A tryptophan on a surface loop gave this site its character, offering a broad aromatic face for packing and a ring NH for hydrogen bonding. It belonged to the target, the zinc-dependent peptidase ImmA (M78 family) from Halanaerobiales. All structures and binding outcomes described here came from computer prediction, and none was measured in an experiment.

Target sequence: MKVAEVIAKNLKELQDEFNLNQTEMGEIIGVTRQTFAKYLDGERVMDSGKLYKLARYFDKEIDFFLSEKTKREKISFMFRADDPENNFDDKLKNKIAKKFKLYHEIIELSDDPVKDYLPEEYKLKIEGNELNKKEKTAIEKIAEKQRRYMWVDDALNINIFTLFEENNINVIAQEIKDANLDAVSAYSEDKGAYIFINDSRDIPEERKIFSAVHELGHLILHRDQYSKDINELKYANTRIKDIREKAADHFAMAFLVPAKVLKNYDYYFDGYIDLDLIIEKKKEFGVSAKSLIMTLNKYGYIDGKILGALFKKLKEAGYDKKEPEPRDYIRKNEKLFALVRKLVIKEKITINKAAEVLNISVLEMRKLAKKWKNYEYRTA

Starting binder, a 64-residue miniprotein: SMRQLIQEKAREFLGPRSFGKLHRFKMEFRKVEDIEDDEELLRAAKKIMKELFPEFFEEFEKML

Predicted structure:
Amino acid sequence: MKVAEVIAKNLKELQDEFNLNQTEMGEIIGVTRQTFAKYLDGERVMDSGKLYKLARYFDKEIDFFLSEKTKREKISFMFRADDPENNFDDKLKNKIAKKFKLYHEIIELSDDPVKDYLPEEYKLKIEGNELNKKEKTAIEKIAEKQRRYMWVDDALNINIFTLFEENNINVIAQEIKDANLDAVSAYSEDKGAYIFINDSRDIPEERKIFSAVHELGHLILHRDQYSKDINELKYANTRIKDIREKAADHFAMAFLVPAKVLKNYDYYFDGYIDLDLIIEKKKEFGVSAKSLIMTLNKYGYIDGKILGALFKKLKEAGYDKKEPEPRDYIRKNEKLFALVRKLVIKEKITINKAAEVLNISVLEMRKLAKKWKNYEYRTA
Amino acid sequence: SMRQLIQEKAREFLGPRSFGKLHRFKMEFRKVEDIEDDEELLRAAKKIMKELFPEFFEEFEKML
Repeated sequence: MKVAEVIAKNLKELQDEFNLNQTEMGEIIGVTRQTFAKYLDGERVMDSGKLYKLARYFDKEIDFFLSEKTKREKISFMFRADDPENNFDDKLKNKIAKKFKLYHEIIELSDDPVKDYLPEEYKLKIEGNELNKKEKTAIEKIAEKQRRYMWVDDALNINIFTLFEENNINVIAQEIKDANLDAVSAYSEDKGAYIFINDSRDIPEERKIFSAVHELGHLILHRDQYSKDINELKYANTRIKDIREKAADHFAMAFLVPAKVLKNYDYYFDGYIDLDLIIEKKKEFGVSAKSLIMTLNKYGYIDGKILGALFKKLKEAGYDKKEPEPRDYIRKNEKLFALVRKLVIKEKITINKAAEVLNISVLEMRKLAKKWKNYEYRTA
Repeated sequence: SMRQLIQEKAREFLGPRSFGKLHRFKMEFRKVEDIEDDEELLRAAKKIMKELFPEFFEEFEKML
């Protein structure tokens, strides 16, 4: 096979793997779509400079492009097929898939890689377009079992992100600007579970917490919905998507505000409930004011009339788009940072790789590595 | 409860050292955490730590 044809074949596989069009591929190397098409047709041999740019962009050796292969390694991370956020920009999905791949590579290089376990999945039969009482109770029991499994029991307002990391659920929290994305999860049997959290300053921490636990709900209840084939997303039934979202919402509610714990608050919520009480108590659970109101309604403490009145009061107070008395920023990425620090100190990864993984500049990473090595030297 | 105390101390001790080591301890402790007798449960937790991480055992024992 001619070298131009081998390169063309490998380029086509990268396009499919990363869901990039010819214009986007051309931009990486500074050529037009028409010129890139000639590389794909094997009509033109790509020079070494352009090939080097592609190799660095995709974190490949140049030999990757020059090698004939019968099968190609694929990105093995699978997004949930029915995730409403999966139906937007494929370029954004590829960015997040790359972040999960980088995290997985860091785990494989670590001194003590943990076999990827998730909590036991639960296949719940849901027969209608809405959750009935029996189905809601089942989800609540599953959430209670997960709290015990994760060593949370009755504790409130804990750091959910570190909790997930302690239980082998890998969390990446980074800002993505100009995207309508809160969170997304990925799962594969061979690489484990991953949750991406949009860590934008415009998103209240309570919303980030709920979004993370909502994704845990999918990992526990809907594990069979994580697919390798992006085309399967087009076949998802909209009605089934809606009920699975409602189940994950109910799981997140029950995990963050357990009915068992809420009973200790009965004398607060059995009488008159004003907005000040909601704002005070939502902080104890680490949830949004809206989430607590919805939770009280779903557990039967308030009816729809009281729910509507409380939401109207939130709007009148200016809290329809702002969280009242929002909690402080929660530090995230603790596991990823700890793993990268160890690998950098041991010189198992380059500064460039560490910078890419942590999403910081190479200059910042060099400063950080110098501080880490100086601390190690002084404390010996 | 004794179970919860052991869980808190294990998290405090192993979490800063390694998420992987904490997870390994969690996996083994889940097998015995329903033991109702506090002294028996504590002995089981110490045995797990000694078997998994003998290099840390003396320091861990002092925390309990």

The binder's first two helices surrounded that tryptophan, Trp151, and also met the target's Glu166 and its neighbours. Each candidate was made by mutating the reference, the best design up to that point, and was compared with it.

## Candidate 1: K26H, F29I and D34L

In the starting binder, Lys26 on helix 2 lay against the target's Trp151, formed a salt bridge with Glu166 and hydrogen-bonded to Asn167. The binder's Phe29 also rested on Trp151, while its loop residue Asp34 paired with the target's Arg148. With K26H, F29I and D34L together, the candidate was predicted to bind far worse and was discarded. No reliable complex emerged. Losing charge pairs and an aromatic contact at once may have been too much, but the mutations could not be judged separately.

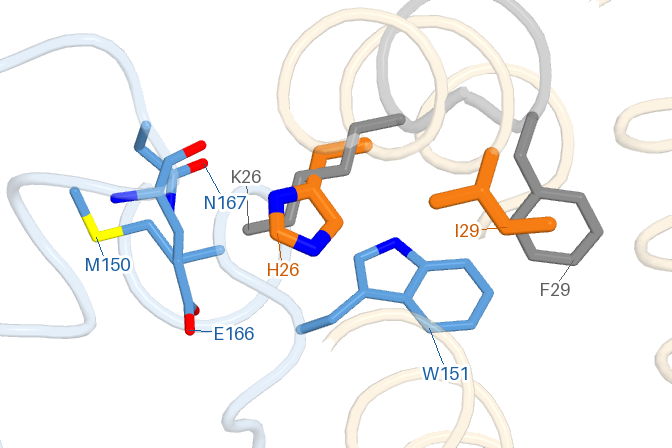
K26H and F29I near the target's Met150, Trp151, Glu166 and Asn167, with old side chains in gray, new ones in orange and target residues in blue. Throughout, dashed lines are the polar contacts of just the one model drawn; the text follows the consensus of the predictions, so the two can differ.

## Candidate 2: E33Y

The binder's Glu33, in the loop after helix 2, only grazed the target's Arg148 and Trp151. Replacing it with tyrosine gave a candidate predicted to bind far worse, so the glutamate stayed. The binder could no longer be placed with confidence, leaving no contacts to explain the loss. Possibly a bulky ring did not fit so close to Trp151.

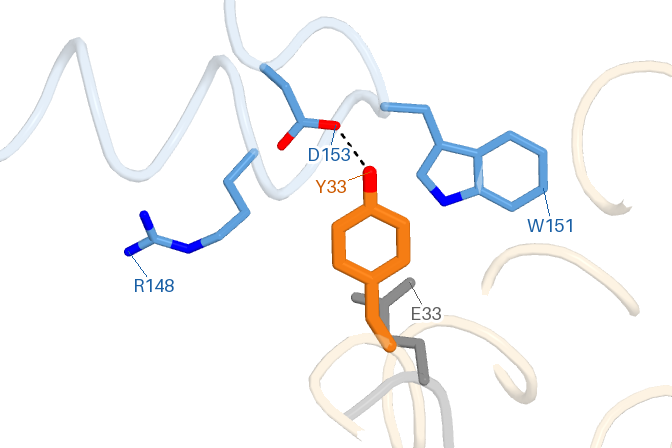
E33Y beside the target's Arg148, Trp151 and Asp153.

## Candidate 3: M27W

Met27, on the binder's helix 2, had no consistent contact with the target. M27W left predicted binding about the same and was not adopted. The new tryptophan and the binder's His23 both reached the target's Tyr117, and the binder's Glu33 gained a hydrogen bond to Trp151. The position apparently had room for a large side chain, but added contacts alone did not guarantee a benefit.

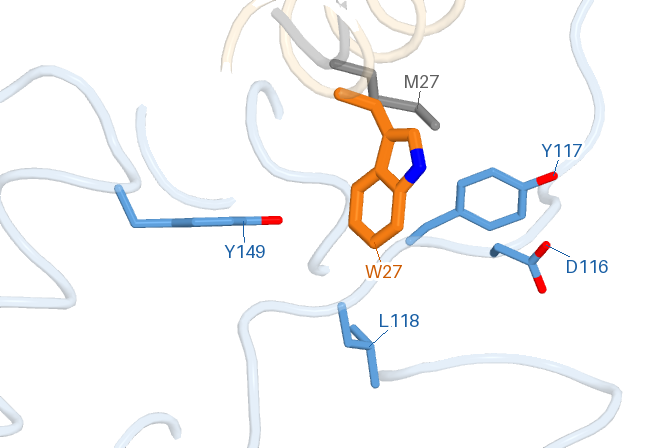
M27W with the target's Asp116, Tyr117, Leu118 and Tyr149.

## Candidate 4: K26M

K26M changed only the binder lysine that had touched the target's Trp151, Glu166 and Asn167. This candidate was predicted to bind better and became the reference. Met26 gave up the salt bridge and hydrogen bond but packed against both Trp151 and Glu166. The binder's Glu33 again hydrogen-bonded to Trp151.

Burying a charge means stripping away its water, a cost that a salt bridge does not always repay. Methionine, similarly long and flexible but uncharged, probably filled the space at a lower cost.

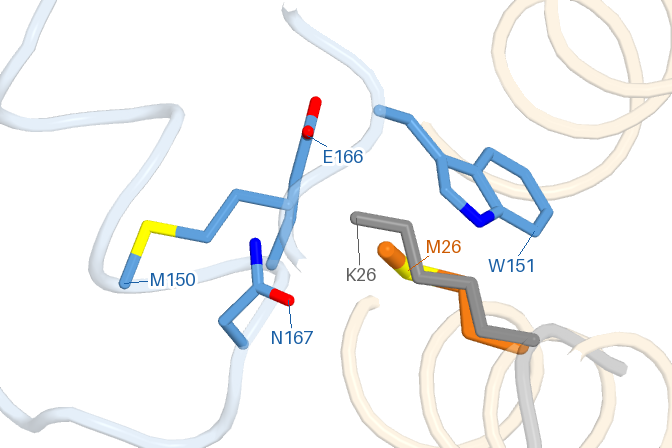
K26M among the target's Met150, Trp151, Glu166 and Asn167.

## Candidate 5: F25Y, M27Q and E33Q

In the new reference, the binder's Phe25 lay on the target's Trp151, Met27 now touched Tyr117, and Glu33 hydrogen-bonded to Trp151. Combining F25Y, M27Q and E33Q led to better predicted binding, and all three mutations were carried forward.

The binder's Tyr25 preserved the aromatic packing, Gln33 kept the hydrogen bond without a charge, and Gln27 formed a hydrogen bond to the target's Tyr149. That bond was a plausible source of the gain, although no mutation was tested alone. Unlike the earlier tyrosine at position 33, glutamine closely matched the original shape.

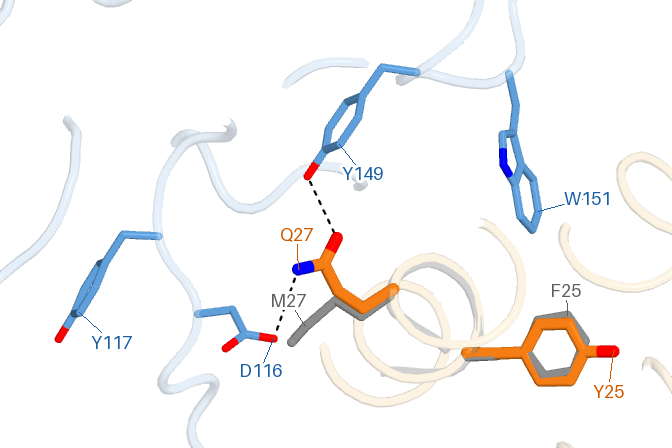
M27Q and F25Y with the target's Asp116, Tyr117, Tyr149 and Trp151.

## Candidate 6: Q7H

Gln7, on the binder's helix 1, packed against the target's Trp151. With histidine there, the design was predicted to bind far worse and was set aside. His7 still touched Trp151, and the binder's Arg3, His23 and Arg30 picked up contacts. However, its Ala10 lost touch with Trp151, and its Arg11 lost hydrogen bonds to the backbone of the target's Met150 and Trp151. The rigid ring may have nudged helix 1 out of position, at the expense of the next turn.

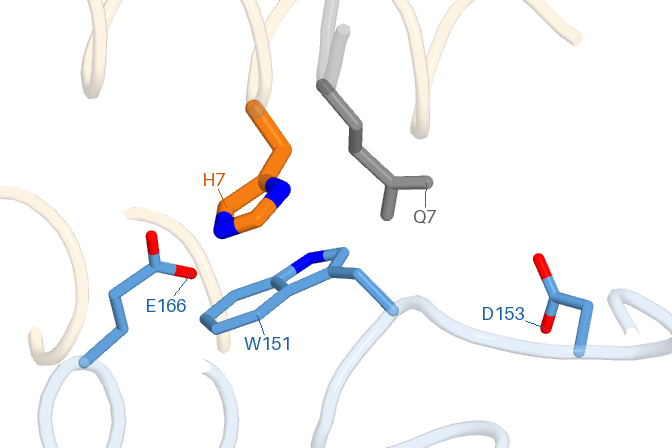
Q7H near the target's Trp151, Asp153 and Glu166.

## Candidate 7: F19L

Near the start of helix 2, the binder's Phe19 spread across the target's Thr162, Glu165, Glu166, Glu334 and Lys335. The F19L candidate was predicted to bind worse, and the reference stood. Leu19 reached only Lys335, and the binder's His23 slipped away from the target's Asn168. Even charged side chains offer carbon stems for packing, and leucine seemed too small to span them as the flat ring had.

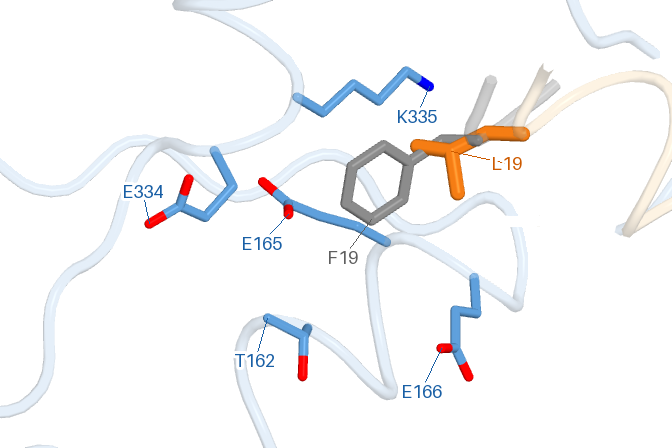
F19L with the target's Thr162, Glu165, Glu166, Glu334 and Lys335.

## Candidate 8: G20F

The binder's Gly20, also on helix 2, made only glancing contact with the target's Asp112 and Val114. Predicted binding was far worse after G20F, which was dropped. Phe20 met a different target residue, Leu339, while the binder's Arg11 stopped packing on Glu166. This suggested that the binder had shifted to accommodate the ring where glycine had allowed a close approach.

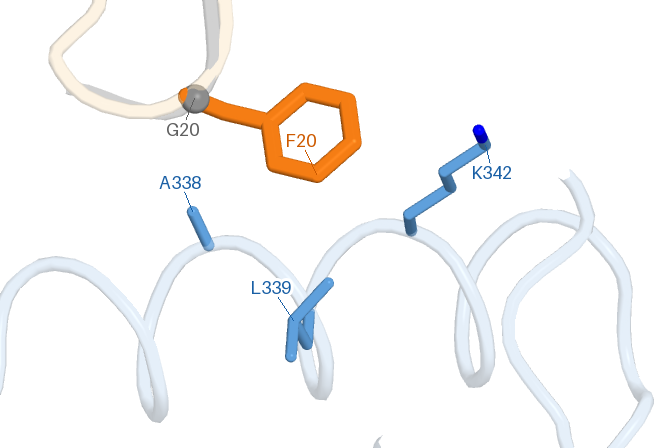
G20F near the target's Ala338, Leu339 and Lys342, with the old binder superimposed on the new pose.

## Candidate 9: L22R

Leu22, on the binder's helix 2, rested against the target's Glu166. Substituting arginine produced a candidate predicted to bind far worse, and leucine was retained. Arg22 kept the packing and added a salt bridge to Glu166, while the binder's His23 gained contact with Tyr117, so the contacts did not explain the result. One possibility was the cost of confining another positive charge near the binder's Arg11, which already paired with that glutamate.

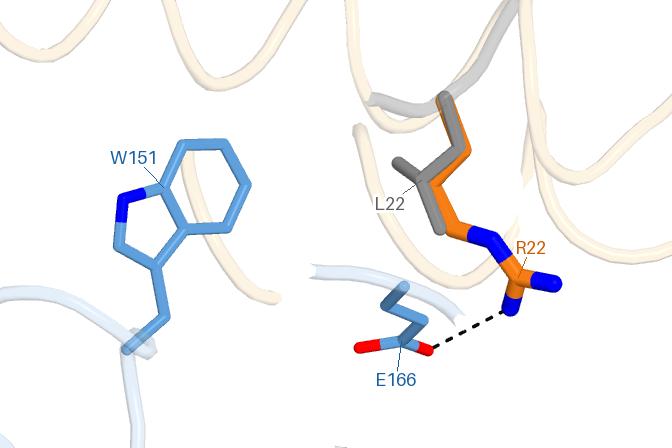
L22R beside the target's Trp151 and Glu166.

## Candidate 10: R30P

Arg30, on the binder's helix 2, packed on the target's Tyr149 and hydrogen-bonded to its side chain, its backbone and Asn167. R30P was predicted to bind far worse and went no further. No dependable binding arrangement was found. Proline could not reproduce the arginine's bonds, and it lacks the backbone NH that stabilizes a helix, so both lost contacts and a distorted helix may have contributed.

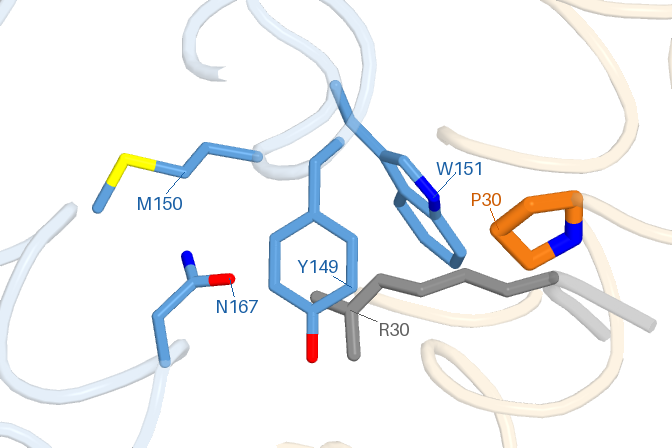
R30P with the target's Tyr149, Met150, Trp151 and Asn167.

## Candidate 11: Q4F, S18A and F19L

Q4F and S18A accompanied a repeat of F19L. The binder's Gln4, on helix 1, had brushed the target's Asp153, and its loop residue Ser18 had brushed Asp112 and Lys342. Phe19 had covered the patch around the target's Glu165. The combination was predicted to bind far worse and was not kept.

Neither Phe4 nor Ala18 held a contact, Leu19 met only the target's Glu166 and Lys335, and the binder's Arg3 stopped packing on Arg148. Since F19L alone had cost less, one or both of the other mutations probably added to the loss.

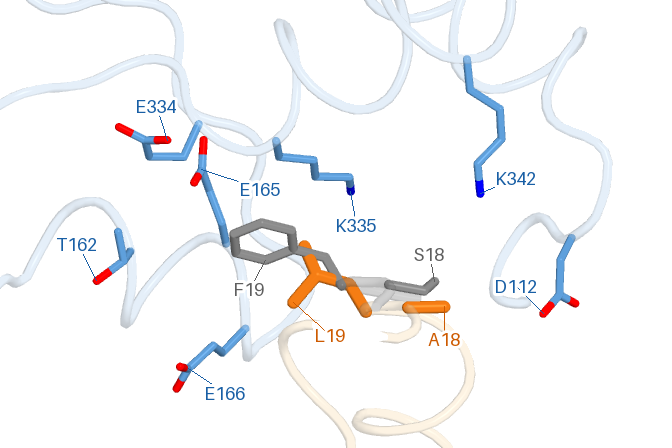
F19L and S18A with the target's Asp112, Thr162, Glu165, Glu166, Glu334, Lys335 and Lys342.

## Candidate 12: H23Y

The binder's His23, on helix 2, packed against the target's Val114, Asn167 and Asn168 and hydrogen-bonded to the backbone of Glu166. With H23Y the candidate was predicted to bind better, and it replaced the reference. Tyr23 kept that packing, extended it to the target's Tyr117, and hydrogen-bonded to the Tyr117 backbone instead of Glu166. The longer, hydroxyl-tipped side chain probably spanned this region more fully. Histidine had also touched Tyr117 in earlier candidates without an overall gain, so the new hydrogen bond may have mattered.

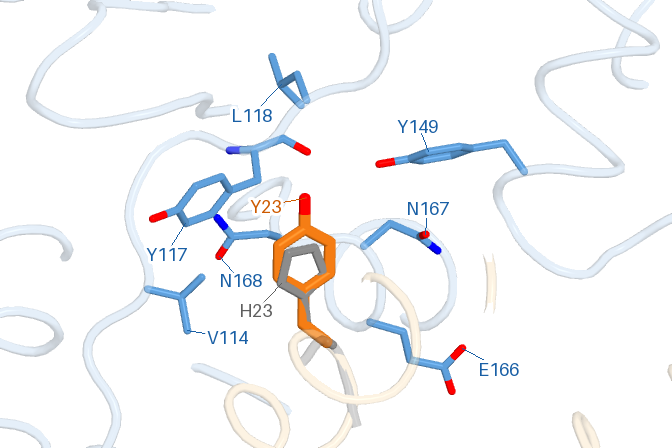
H23Y among the target's Val114, Tyr117, Leu118, Tyr149, Glu166, Asn167 and Asn168.

## Candidate 13: R11M, F19Q and R30N

On helix 1, the binder's Arg11 hydrogen-bonded to the backbone of the target's Met150 and Trp151, packed on Trp151 and Glu166, and formed a salt bridge with Glu166. Its Phe19 covered the patch around Glu165, and its Arg30 held Tyr149 and Asn167. Together, R11M, F19Q and R30N were predicted to bind far worse, leaving the reference unchanged.

The complex could not be modelled convincingly. Methionine lacked arginine's hydrogen-bond donors, glutamine lacked the ring and asparagine had less reach. Several anchors were probably lost together, and their individual shares remained unknown.

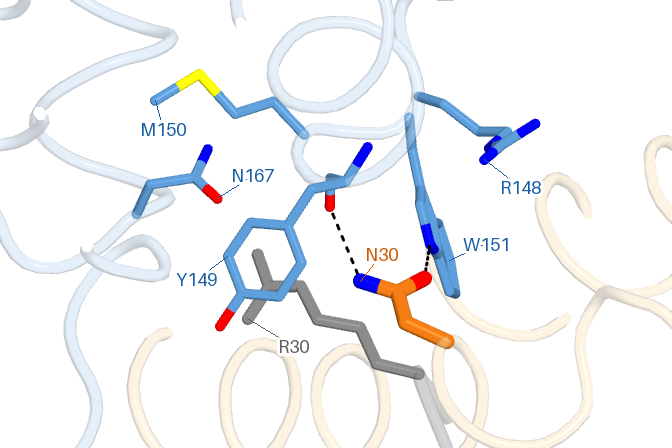
R30N near the target's Arg148, Tyr149, Met150, Trp151 and Asn167.

## The design and its target

The best design overall was candidate 12, carrying H23Y, F25Y, K26M, M27Q and E33Q. It was predicted to bind far better than the starting binder, with a confidently modelled interface. In that model, the binder's Gln27 packed on the target's Tyr117 instead of bonding to Tyr149.

Final sequence: SMRQLIQEKAREFLGPRSFGKLYRYMQEFRKVQDIEDDEELLRAAKKIMKELFPEFFEEFEKML

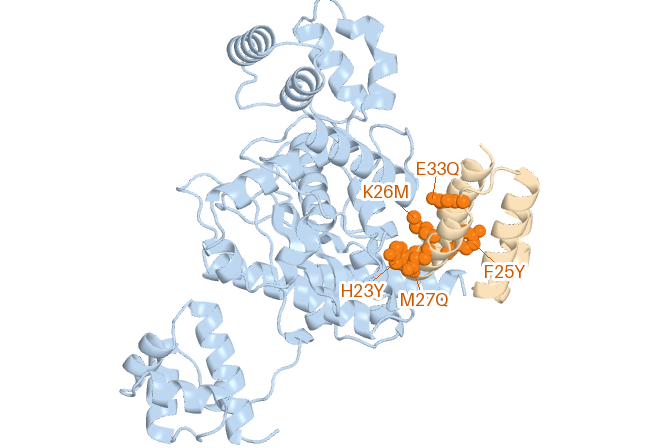
The whole final complex, with the target in pale blue, the binder in pale orange and side chains that differ from the start as orange spheres.

The predictions favored a binder that enclosed the target's Trp151 with Gln7, Ala10, Tyr25, Met26 and Phe29, with Gln33 supplying a hydrogen bond. Position 26 did better with a flexible, uncharged side chain than with lysine. Along binder helix 2, they favored a broad aromatic ring at 19, leucine over arginine at 22, and a tyrosine at 23 that reached the target's Tyr117, while position 27 tolerated varied side chains. The binder's Arg11 and Arg30 appeared to be anchors to the target's backbone from Tyr149 to Trp151, although neither was tested by a gentle single mutation. Charge pairs with the target's Asp112, Arg148 and Asp153 completed the interface.

The predictions argued against rings at binder positions 7, 20 and 33, a smaller side chain at 19, proline within helix 2, and adding a salt bridge to the target's Glu166 at the expense of nonpolar packing.